The target is an N-acetyltransferase from Mesorhizobium.

Target sequence: MFSIAWGTVPEINEGIAEFVGARIEGGYRGFGEHMSMAVLDGERLVAGLVFHNYSPETGVIEFSAASSSERWLTRPVLWAMFDYAFNQAKCQMVLMRVSELNRTWNGRGIRRILRAYGFKETRIDDLRGRGIAEMVYTLTDEAWASNGFHRQHAKEARIAA

Starting nanobody, numbered sequentially rather than by an antibody scheme: QVQLQESGGGLVQPGGSLRLSCAASGFTFGDYYMSWVRQAPGEGREWVSRISFVGSLTYYADSVKGRFTIARDNVKNTLYLLMDSLKSDDTAVYYCARVRLTPNGDESYSYWGQGTQVTVSS

Backbone model:
């Protein structure tokens, strides 16, 4: 069972972002202002998520993620990610950018899961350099609110509030 | 089984240098922050330095800033402490410690090595 820890302490926030940045194609050099989240197996960091490029004027936030383990996208993790973006940051849309060359992305069925979750996929040719497309995934607050993945979890969270 | 084995300690004159190593095994080394902690005779343990998962973020106690350098090699599963401009106050047993990541950021350690003695005397 995985647990979740938010980067509310600056040193931990930066360490999770470093973990993600080192694993994203192109040697990413930072995210600017960000909030990060760890997925833990006991004390071991198995995945990190970074919420960045927040635009309050448009209600859009981007997230980036990387893992050192497989099958970390559990329902509780998905709830925590999008509860942060939609309920706490009050965004209308979440954005994710993935290189078309990402072998883990293409070989693990994750795209199928994200489509079932309500994401739309858009290909933008050459955005990662000549001949390499960026795959852009977007999720609206409406699509998230209406998906069946979190109906019971959302009900429980409203009652506890 | 988690193992941390420190080495590289010894006797050195003030102003000298040493390089400590810590060989790690039994866990996925790159998935943890690591720290150096030291204990002088008759004193409690004192945090010295900490390094992030990949090694690009490093943190030092004020007493060692500018003199000590922490580094890691995640291919060789090894933690390092490069110590320059050593003083008698640096005399201690130095421990390699695996950091327990907590949501509130409290510094705690789930495992330590047996330590290596550093003695700075003229």
């Amino acid at each position: 069972m995985f647990s979740i820890a938010w980067g509310t302490v600056p040193e931990i926030n930066e360490g999770i972002a470093e973990f993600v940045g080192a694993r994203i194609e192109g040697g990413y050099r930072g995210f600017g202002e960000h909030m990060s989240m760890a997925v833990l197996d006991g004390e071991r960091l198995v995945a990190g998520l970074v919420f960045h490029n927040y635009s309050p004027e448009t209600g859009v936030i981007e997230f980036s993620a990387a893992s050192s383990s497989e099958r970390w996208l559990t329902r509780p993790v998905l709830w925590a990610m999008f509860d942060y973006a939609f309920n706490q940051a009050k965004c209308q849309m979440v954005l994710m950018r993935v290189s078309e060359l990402n072998r883990t992305w293409n070989g693990r069925g994750i795209r199928r899961i994200l489509r079932a979750y309500g994401f739309k996929e858009t290909r933008i040719d050459d955005l990662r350099g000549r001949g390499i497309a960026e795959m852009v995934y977007t999720l609206t607050d409406e699509a998230w609110a209406s998906n069946g993945f979190h109906r019971q979890h959302a009900k429980e969270a409203r009652i506890a509030a | 089984q988690v193992q941390l084995q420190e080495s590289g300690g010894g006797l050195v004159q003030p102003g000298g240098s040493l390089r400590l190593s810590c060989a790690a095994s039994g866990f996925t080394f790159g998935d943890y922050y690591m720290s150096w902690v030291r204990q002088a005779p008759g004193e409690g343990r004192e945090w010295v330095s900490r390094i992030s998962f990949v090694g690009s973020l490093t943190y030092y106690a004020d007493s060692v800033k500018g003199r000590f350098t922490i580094a890691r090699d995640n291919v060789k599963n090894t933690l390092y402490l490069l110590m320059d401009s050593l003083k008698s106050d640096d005399t201690a047993v130095y421990y390699c410690a695996r950091v327990r990541l907590t949501p509130n950021g409290d510094e705690s350690y789930s495992y330590w090595g047996q330590g290596t003695q550093v003695t700075v005397s003229s």

All structures and binding outcomes here are computed predictions, not measurements.

## Trial 1: Y33F

In the binder's CDR1, Tyr33 rests on target Gly15 and hydrogen-bonds to the backbone of target Glu11. Does Y33F make the association less stable?

Prediction: No, it becomes more stable, and this variant becomes the incumbent, the design on which further replacements are made. Phe33 keeps the Gly15 contact without the hydrogen bond. Binder Leu57 gains contact with target Glu18, while binder Phe53 loses target Phe19. The site may suit a plain nonpolar ring better than one bearing a hydroxyl.

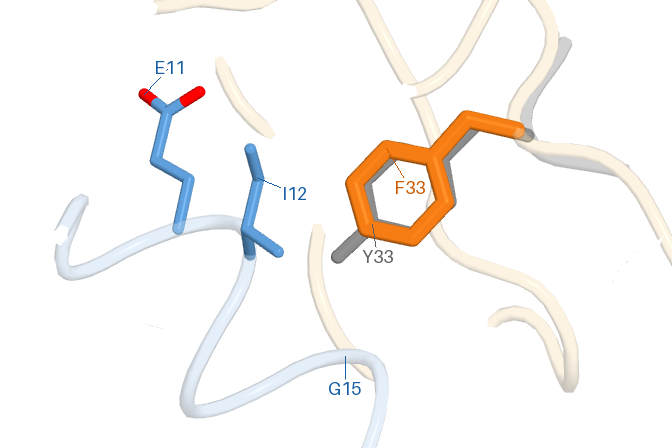
Y33F, with the old side chain in gray, the new one in orange, and target Glu11, Ile12 and Gly15 in blue. These views use one predicted model apiece and draw its polar contacts as dashes; the text counts only contacts that most of the models share.

## Trial 2: Y32W

Binder Tyr32, in CDR1, lies against target Glu43 and Arg44. Is the Y32W variant at least as good as the incumbent?

Prediction: No, it falls short. Trp32 touches the same pair, but binder Leu57 loses target Glu18. The larger ring may shift the binder without adding a partner.

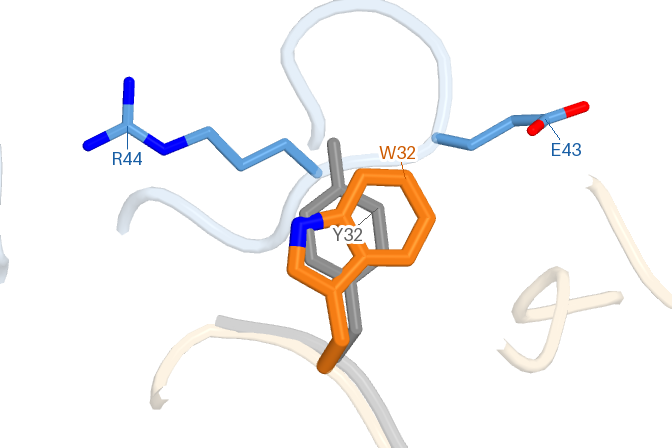
Y32W beside target Glu43 and Arg44.

## Trial 3: Y32N

Y32N puts a small amide in place of the same binder ring, which touches target Glu43 and Arg44. Is that a gain or a loss for binding?

Prediction: Seemingly a large loss. No reliable bound arrangement emerges, so the new contacts are unknown. Asparagine probably lacks the broad face needed to cover those two long side chains.

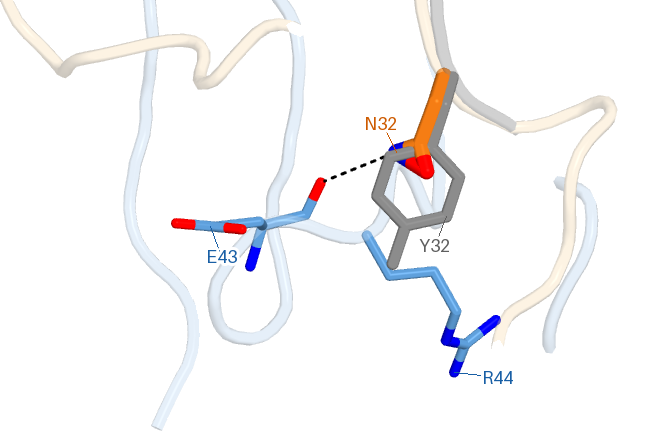
Y32N with target Glu43 and Arg44.

## Trial 4: L57Y

In the binder's CDR2, Leu57 sits against Glu14 and Glu18 on a target helix. Does L57Y destabilize the complex?

Prediction: No, stability is about the same, and the incumbent keeps leucine. Tyr57 touches both glutamates, binder Ser56 settles against Glu18, and binder Tyr59 hydrogen-bonds to Glu14. The additions bring no clear benefit, suggesting that either uncharged side chain covers this patch adequately.

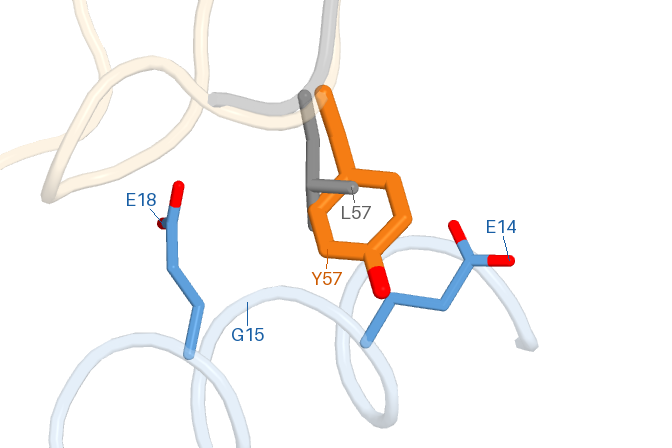
L57Y near target Glu14, Gly15 and Glu18.

## Trial 5: D31Q

Binder Asp31, in CDR1, leans on target Arg44, forms a salt bridge with it, and hydrogen-bonds to target Ser68. Does the D31Q variant measure up to the incumbent?

Prediction: No, it does worse. Gln31 still reaches both partners, but the salt bridge disappears, as does the contact between binder Leu57 and target Glu18. Losing the negative charge probably contributes.

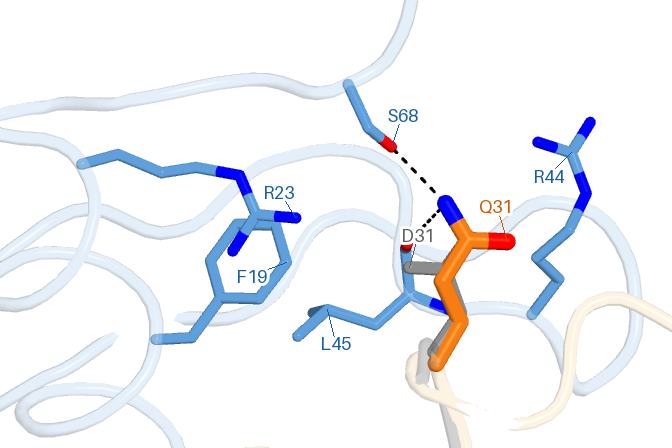
D31Q among target Phe19, Arg23, Arg44, Leu45 and Ser68.

## Trial 6: R98Y

In the binder's CDR3, Arg98 forms a salt bridge with target Glu43. Does R98Y help or hurt binding?

Prediction: It appears to hurt greatly, and the binder can no longer be placed with confidence. Neutral tyrosine cannot supply the charge pairing, which may anchor this target loop.

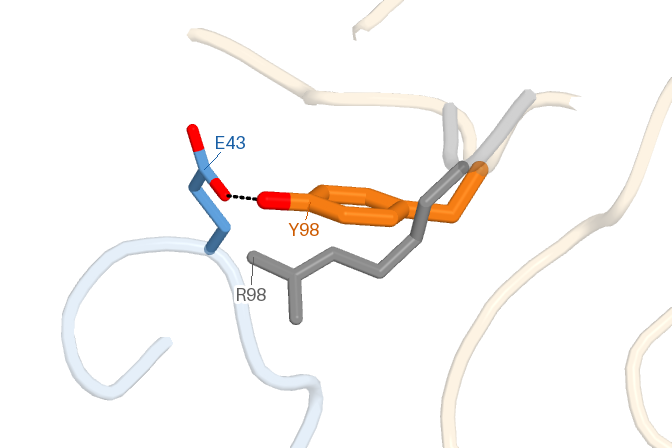
R98Y next to target Glu43.

## Trial 7: Y32R

Y32R exchanges the binder's CDR1 ring, which rests on target Glu43 and Arg44, for a flexible, positive side chain. Does the association become less stable?

Prediction: Yes, far less stable, with no dependable model of the complex. Although arginine could in principle pair with Glu43, it may be repelled by Arg44, and it gives up the aromatic surface.

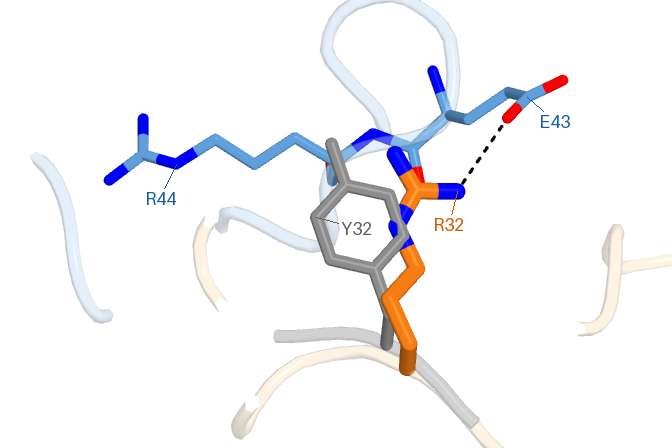
Y32R alongside target Glu43 and Arg44.

## Trial 8: L57R

L57R introduces a positive charge where binder Leu57, in CDR2, touches target Glu14 and Glu18. Does this variant clear the bar set by the incumbent?

Prediction: No, it falls below it. Arg57 touches Glu14 and forms a salt bridge with it but leaves Glu18, against which binder Ser56 now rests. The new charge pair may not repay the cost of covering only one glutamate, where leucine and tyrosine span both.

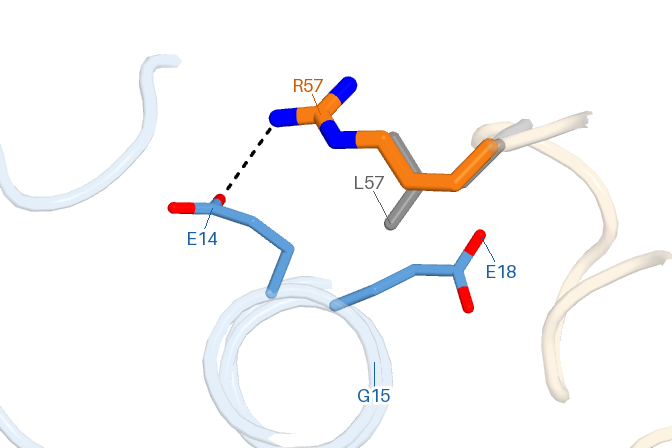
L57R with target Glu14, Gly15 and Glu18.

## Trial 9: D31E

D31E lengthens the binder's CDR1 acid, which pairs with target Arg44 and hydrogen-bonds to target Ser68. Is this a gain or a loss for binding?

Prediction: Seemingly a loss. Glu31 retains all of aspartate's interactions, so the contacts do not explain it. Since glutamine also does worse, the extra length and flexibility may be unfavorable regardless of charge.

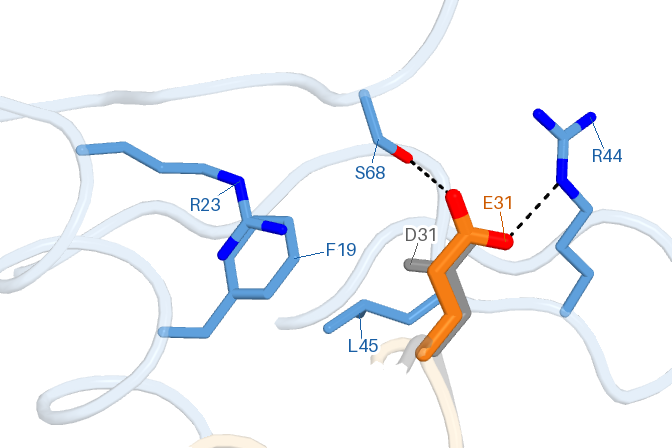
D31E amid target Phe19, Arg23, Arg44, Leu45 and Ser68.

## Trial 10: F33W

Binder Phe33, in CDR1, lies over target Gly15. Does F33W weaken the association?

Prediction: Yes, severely, and no trustworthy binding geometry is found. Glycine has no side chain, so a ring can approach the helix closely there, and tryptophan is plausibly too bulky for that fit.

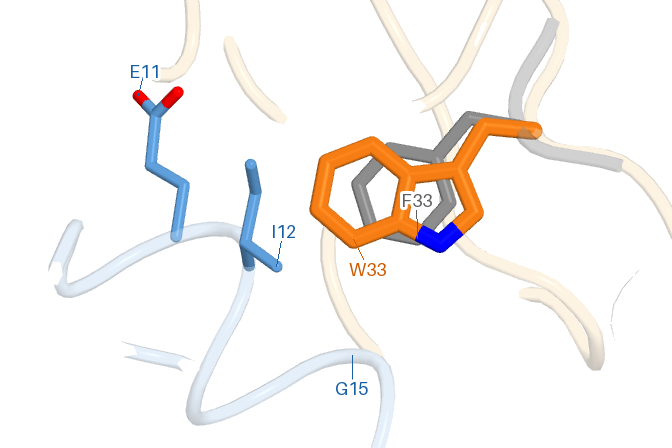
F33W near target Glu11, Ile12 and Gly15.

## Trial 11: S52D

Binder Ser52, in CDR2, hydrogen-bonds to target Glu18. Can the S52D variant match the incumbent?

Prediction: No, it falls far short, and its placement on the target is uncertain. In the incumbent, the backbone of binder residues 53 to 56 also hydrogen-bonds to Glu18. Aspartate probably disrupts this cradle by replacing a hydrogen-bond donor with a repelling charge.

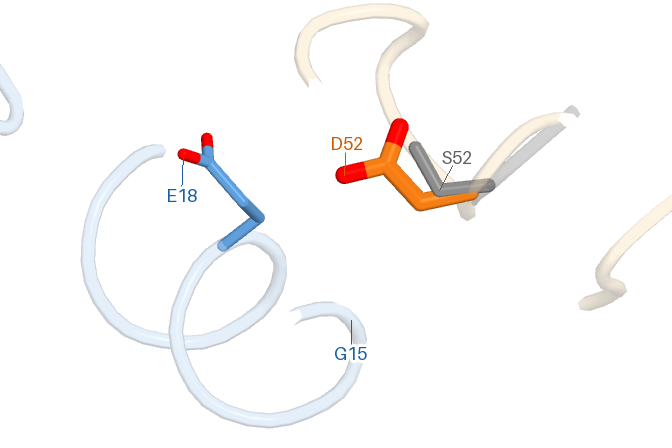
S52D beside target Gly15 and Glu18.

## Trial 12: S108A

Binder Ser108, in CDR3, has no lasting contact with the target. Does binding gain or lose from S108A?

Prediction: It seems to gain, and S108A joins Y33F in the incumbent. Ala108 has no regular target partner either, so contacts offer no explanation. An indirect effect on the loop's shape is possible.

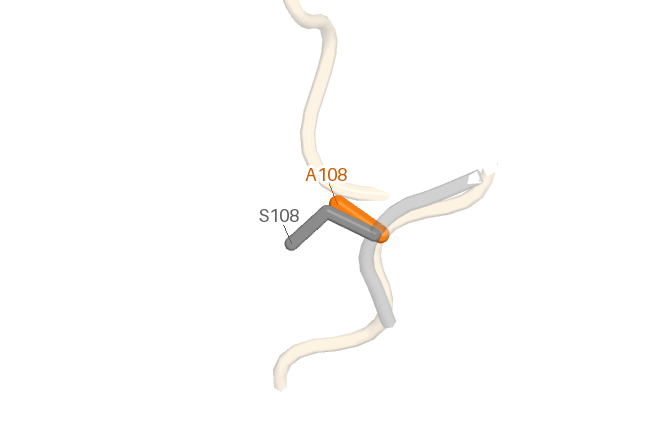
S108A, with no target residue close enough to be drawn.

## Trial 13: S52K

S52K places a long, positive side chain where binder Ser52 hydrogen-bonds to target Glu18. Is the complex less stable for it?

Prediction: Yes, much less stable, and no convincing bound structure results. Despite its complementary charge, lysine probably cannot fit within the CDR2 turn. With both charges faring badly, serine's small size and hydroxyl seem to be what count.

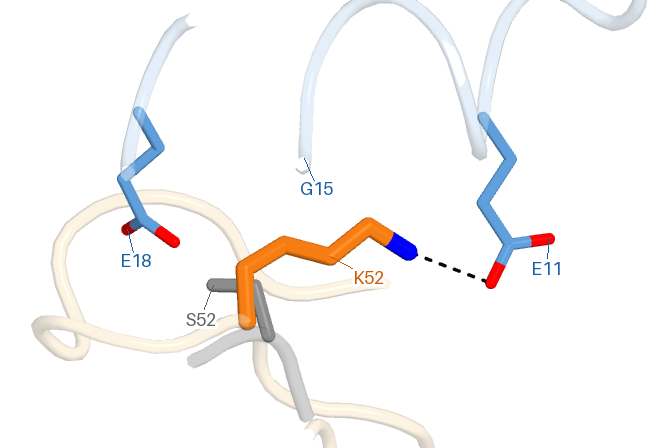
S52K with target Glu11, Gly15 and Glu18.

## Trial 14: Y59Q

Binder Tyr59, in CDR2, presses against target Glu11. Does the Y59Q variant at least equal the incumbent?

Prediction: No, it falls behind. Gln59 keeps the contact and adds a hydrogen bond to Glu11, while binder Leu57 loses target Glu18. A hydrogen bond that competes with water may be worth less than the ring's broad surface.

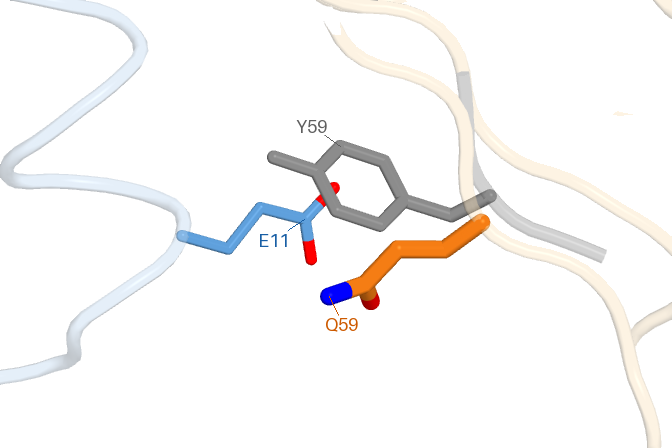
Y59Q next to target Glu11.

## Trial 15: F33H

In the incumbent, binder Phe33 now touches target Glu11 as well as Gly15. Is F33H a gain or a loss for binding?

Prediction: Seemingly a heavy loss. His33 only grazes those residues, although binder Leu101 gains contact with target Leu40. The smaller, more polar ring probably covers the helix poorly. Together with tyrosine and tryptophan, it suggests narrow limits on both size and polarity.

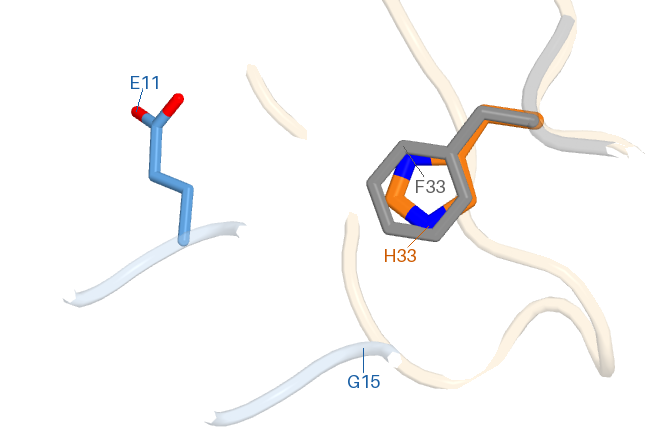
F33H beside target Glu11 and Gly15.

## Trial 16: G105L

Binder Gly105, in CDR3, only brushes target Val9 and Ile12. Does G105L make the association less stable?

Prediction: No, it becomes far more stable, and the incumbent takes on G105L. Leu105 nestles against target Glu11 and Ile12. Its branched side chain likely buries nonpolar surface that glycine leaves open, and it may also restrain the loop.

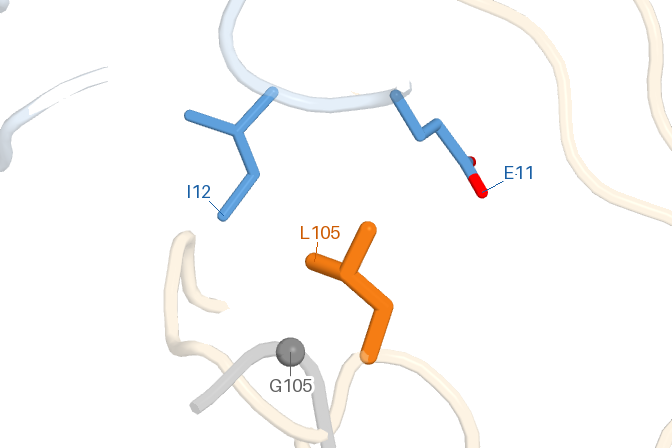
G105L with target Glu11 and Ile12, the old binder laid onto the new pose.

## Trial 17: D106N

Binder Asp106, in CDR3, makes no persistent contact with the target. Is the D106N variant as good as the incumbent?

Prediction: Yes, it roughly matches it, but the replacement is not carried forward. Asn106 also lacks a consistent partner, suggesting that this charge matters little.

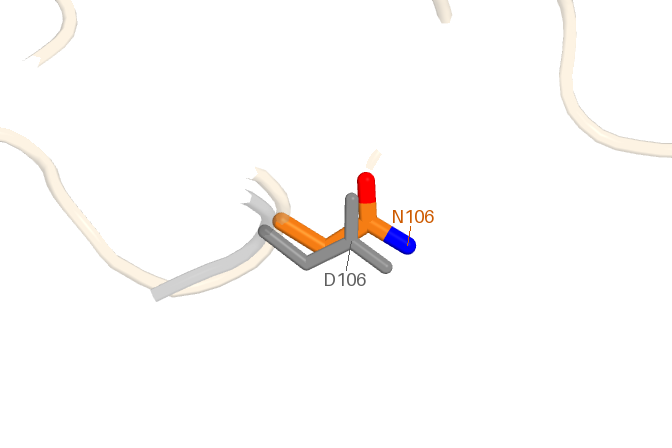
D106N, with no target residue near enough to appear.

## The resulting design

The best design is Y33F+S108A+G105L. It is predicted to bind far better than the starting nanobody, and its interface is modelled with confidence.

Final sequence: QVQLQESGGGLVQPGGSLRLSCAASGFTFGDYFMSWVRQAPGEGREWVSRISFVGSLTYYADSVKGRFTIARDNVKNTLYLLMDSLKSDDTAVYYCARVRLTPNLDEAYSYWGQGTQVTVSS

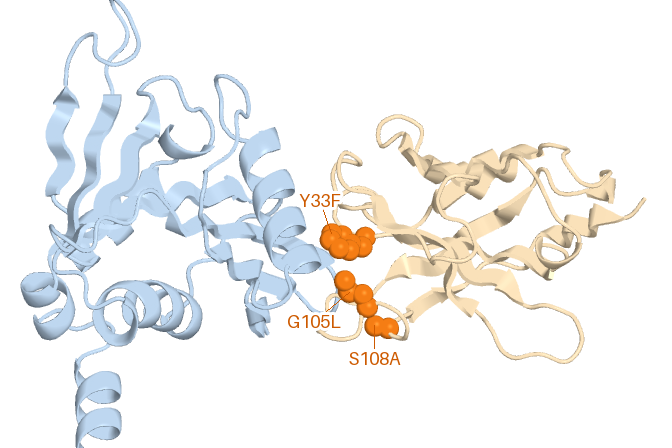
The whole final complex, with the target in pale blue, the binder in pale orange, and side chains that differ from the start as orange spheres.

## What does this target want from a binder?

Along the target helix bearing Glu11 to Glu18, the predictions favor well-fitted nonpolar side chains despite the acidic surroundings: binder Phe33 over target Gly15, and binder Leu105 against target Glu11 and Ile12. They also favor tyrosine at binder position 59, leucine or tyrosine at 57, and a small serine at 52, where CDR2 cradles target Glu18. Binder Arg50, Phe53, Val54 and Leu101 also contact this helix in the model, but their importance is untested.

At target Glu43 and Arg44, the predictions favor opposite charges beside an aromatic ring: binder Arg98 for Glu43, the short Asp31 for Arg44, and Tyr32 across both. Away from direct contact, alanine is preferred to serine at binder position 108.

The binder replacements predicted to cost most are aspartate or lysine at 52, tryptophan or histidine at 33, asparagine or arginine at 32, and tyrosine at 98. Longer side chains at 31 and tryptophan at 32 are also disfavored. So are arginine at 57 and glutamine at 59, which suggests that a new salt bridge or hydrogen bond need not make up for a side chain that already fits.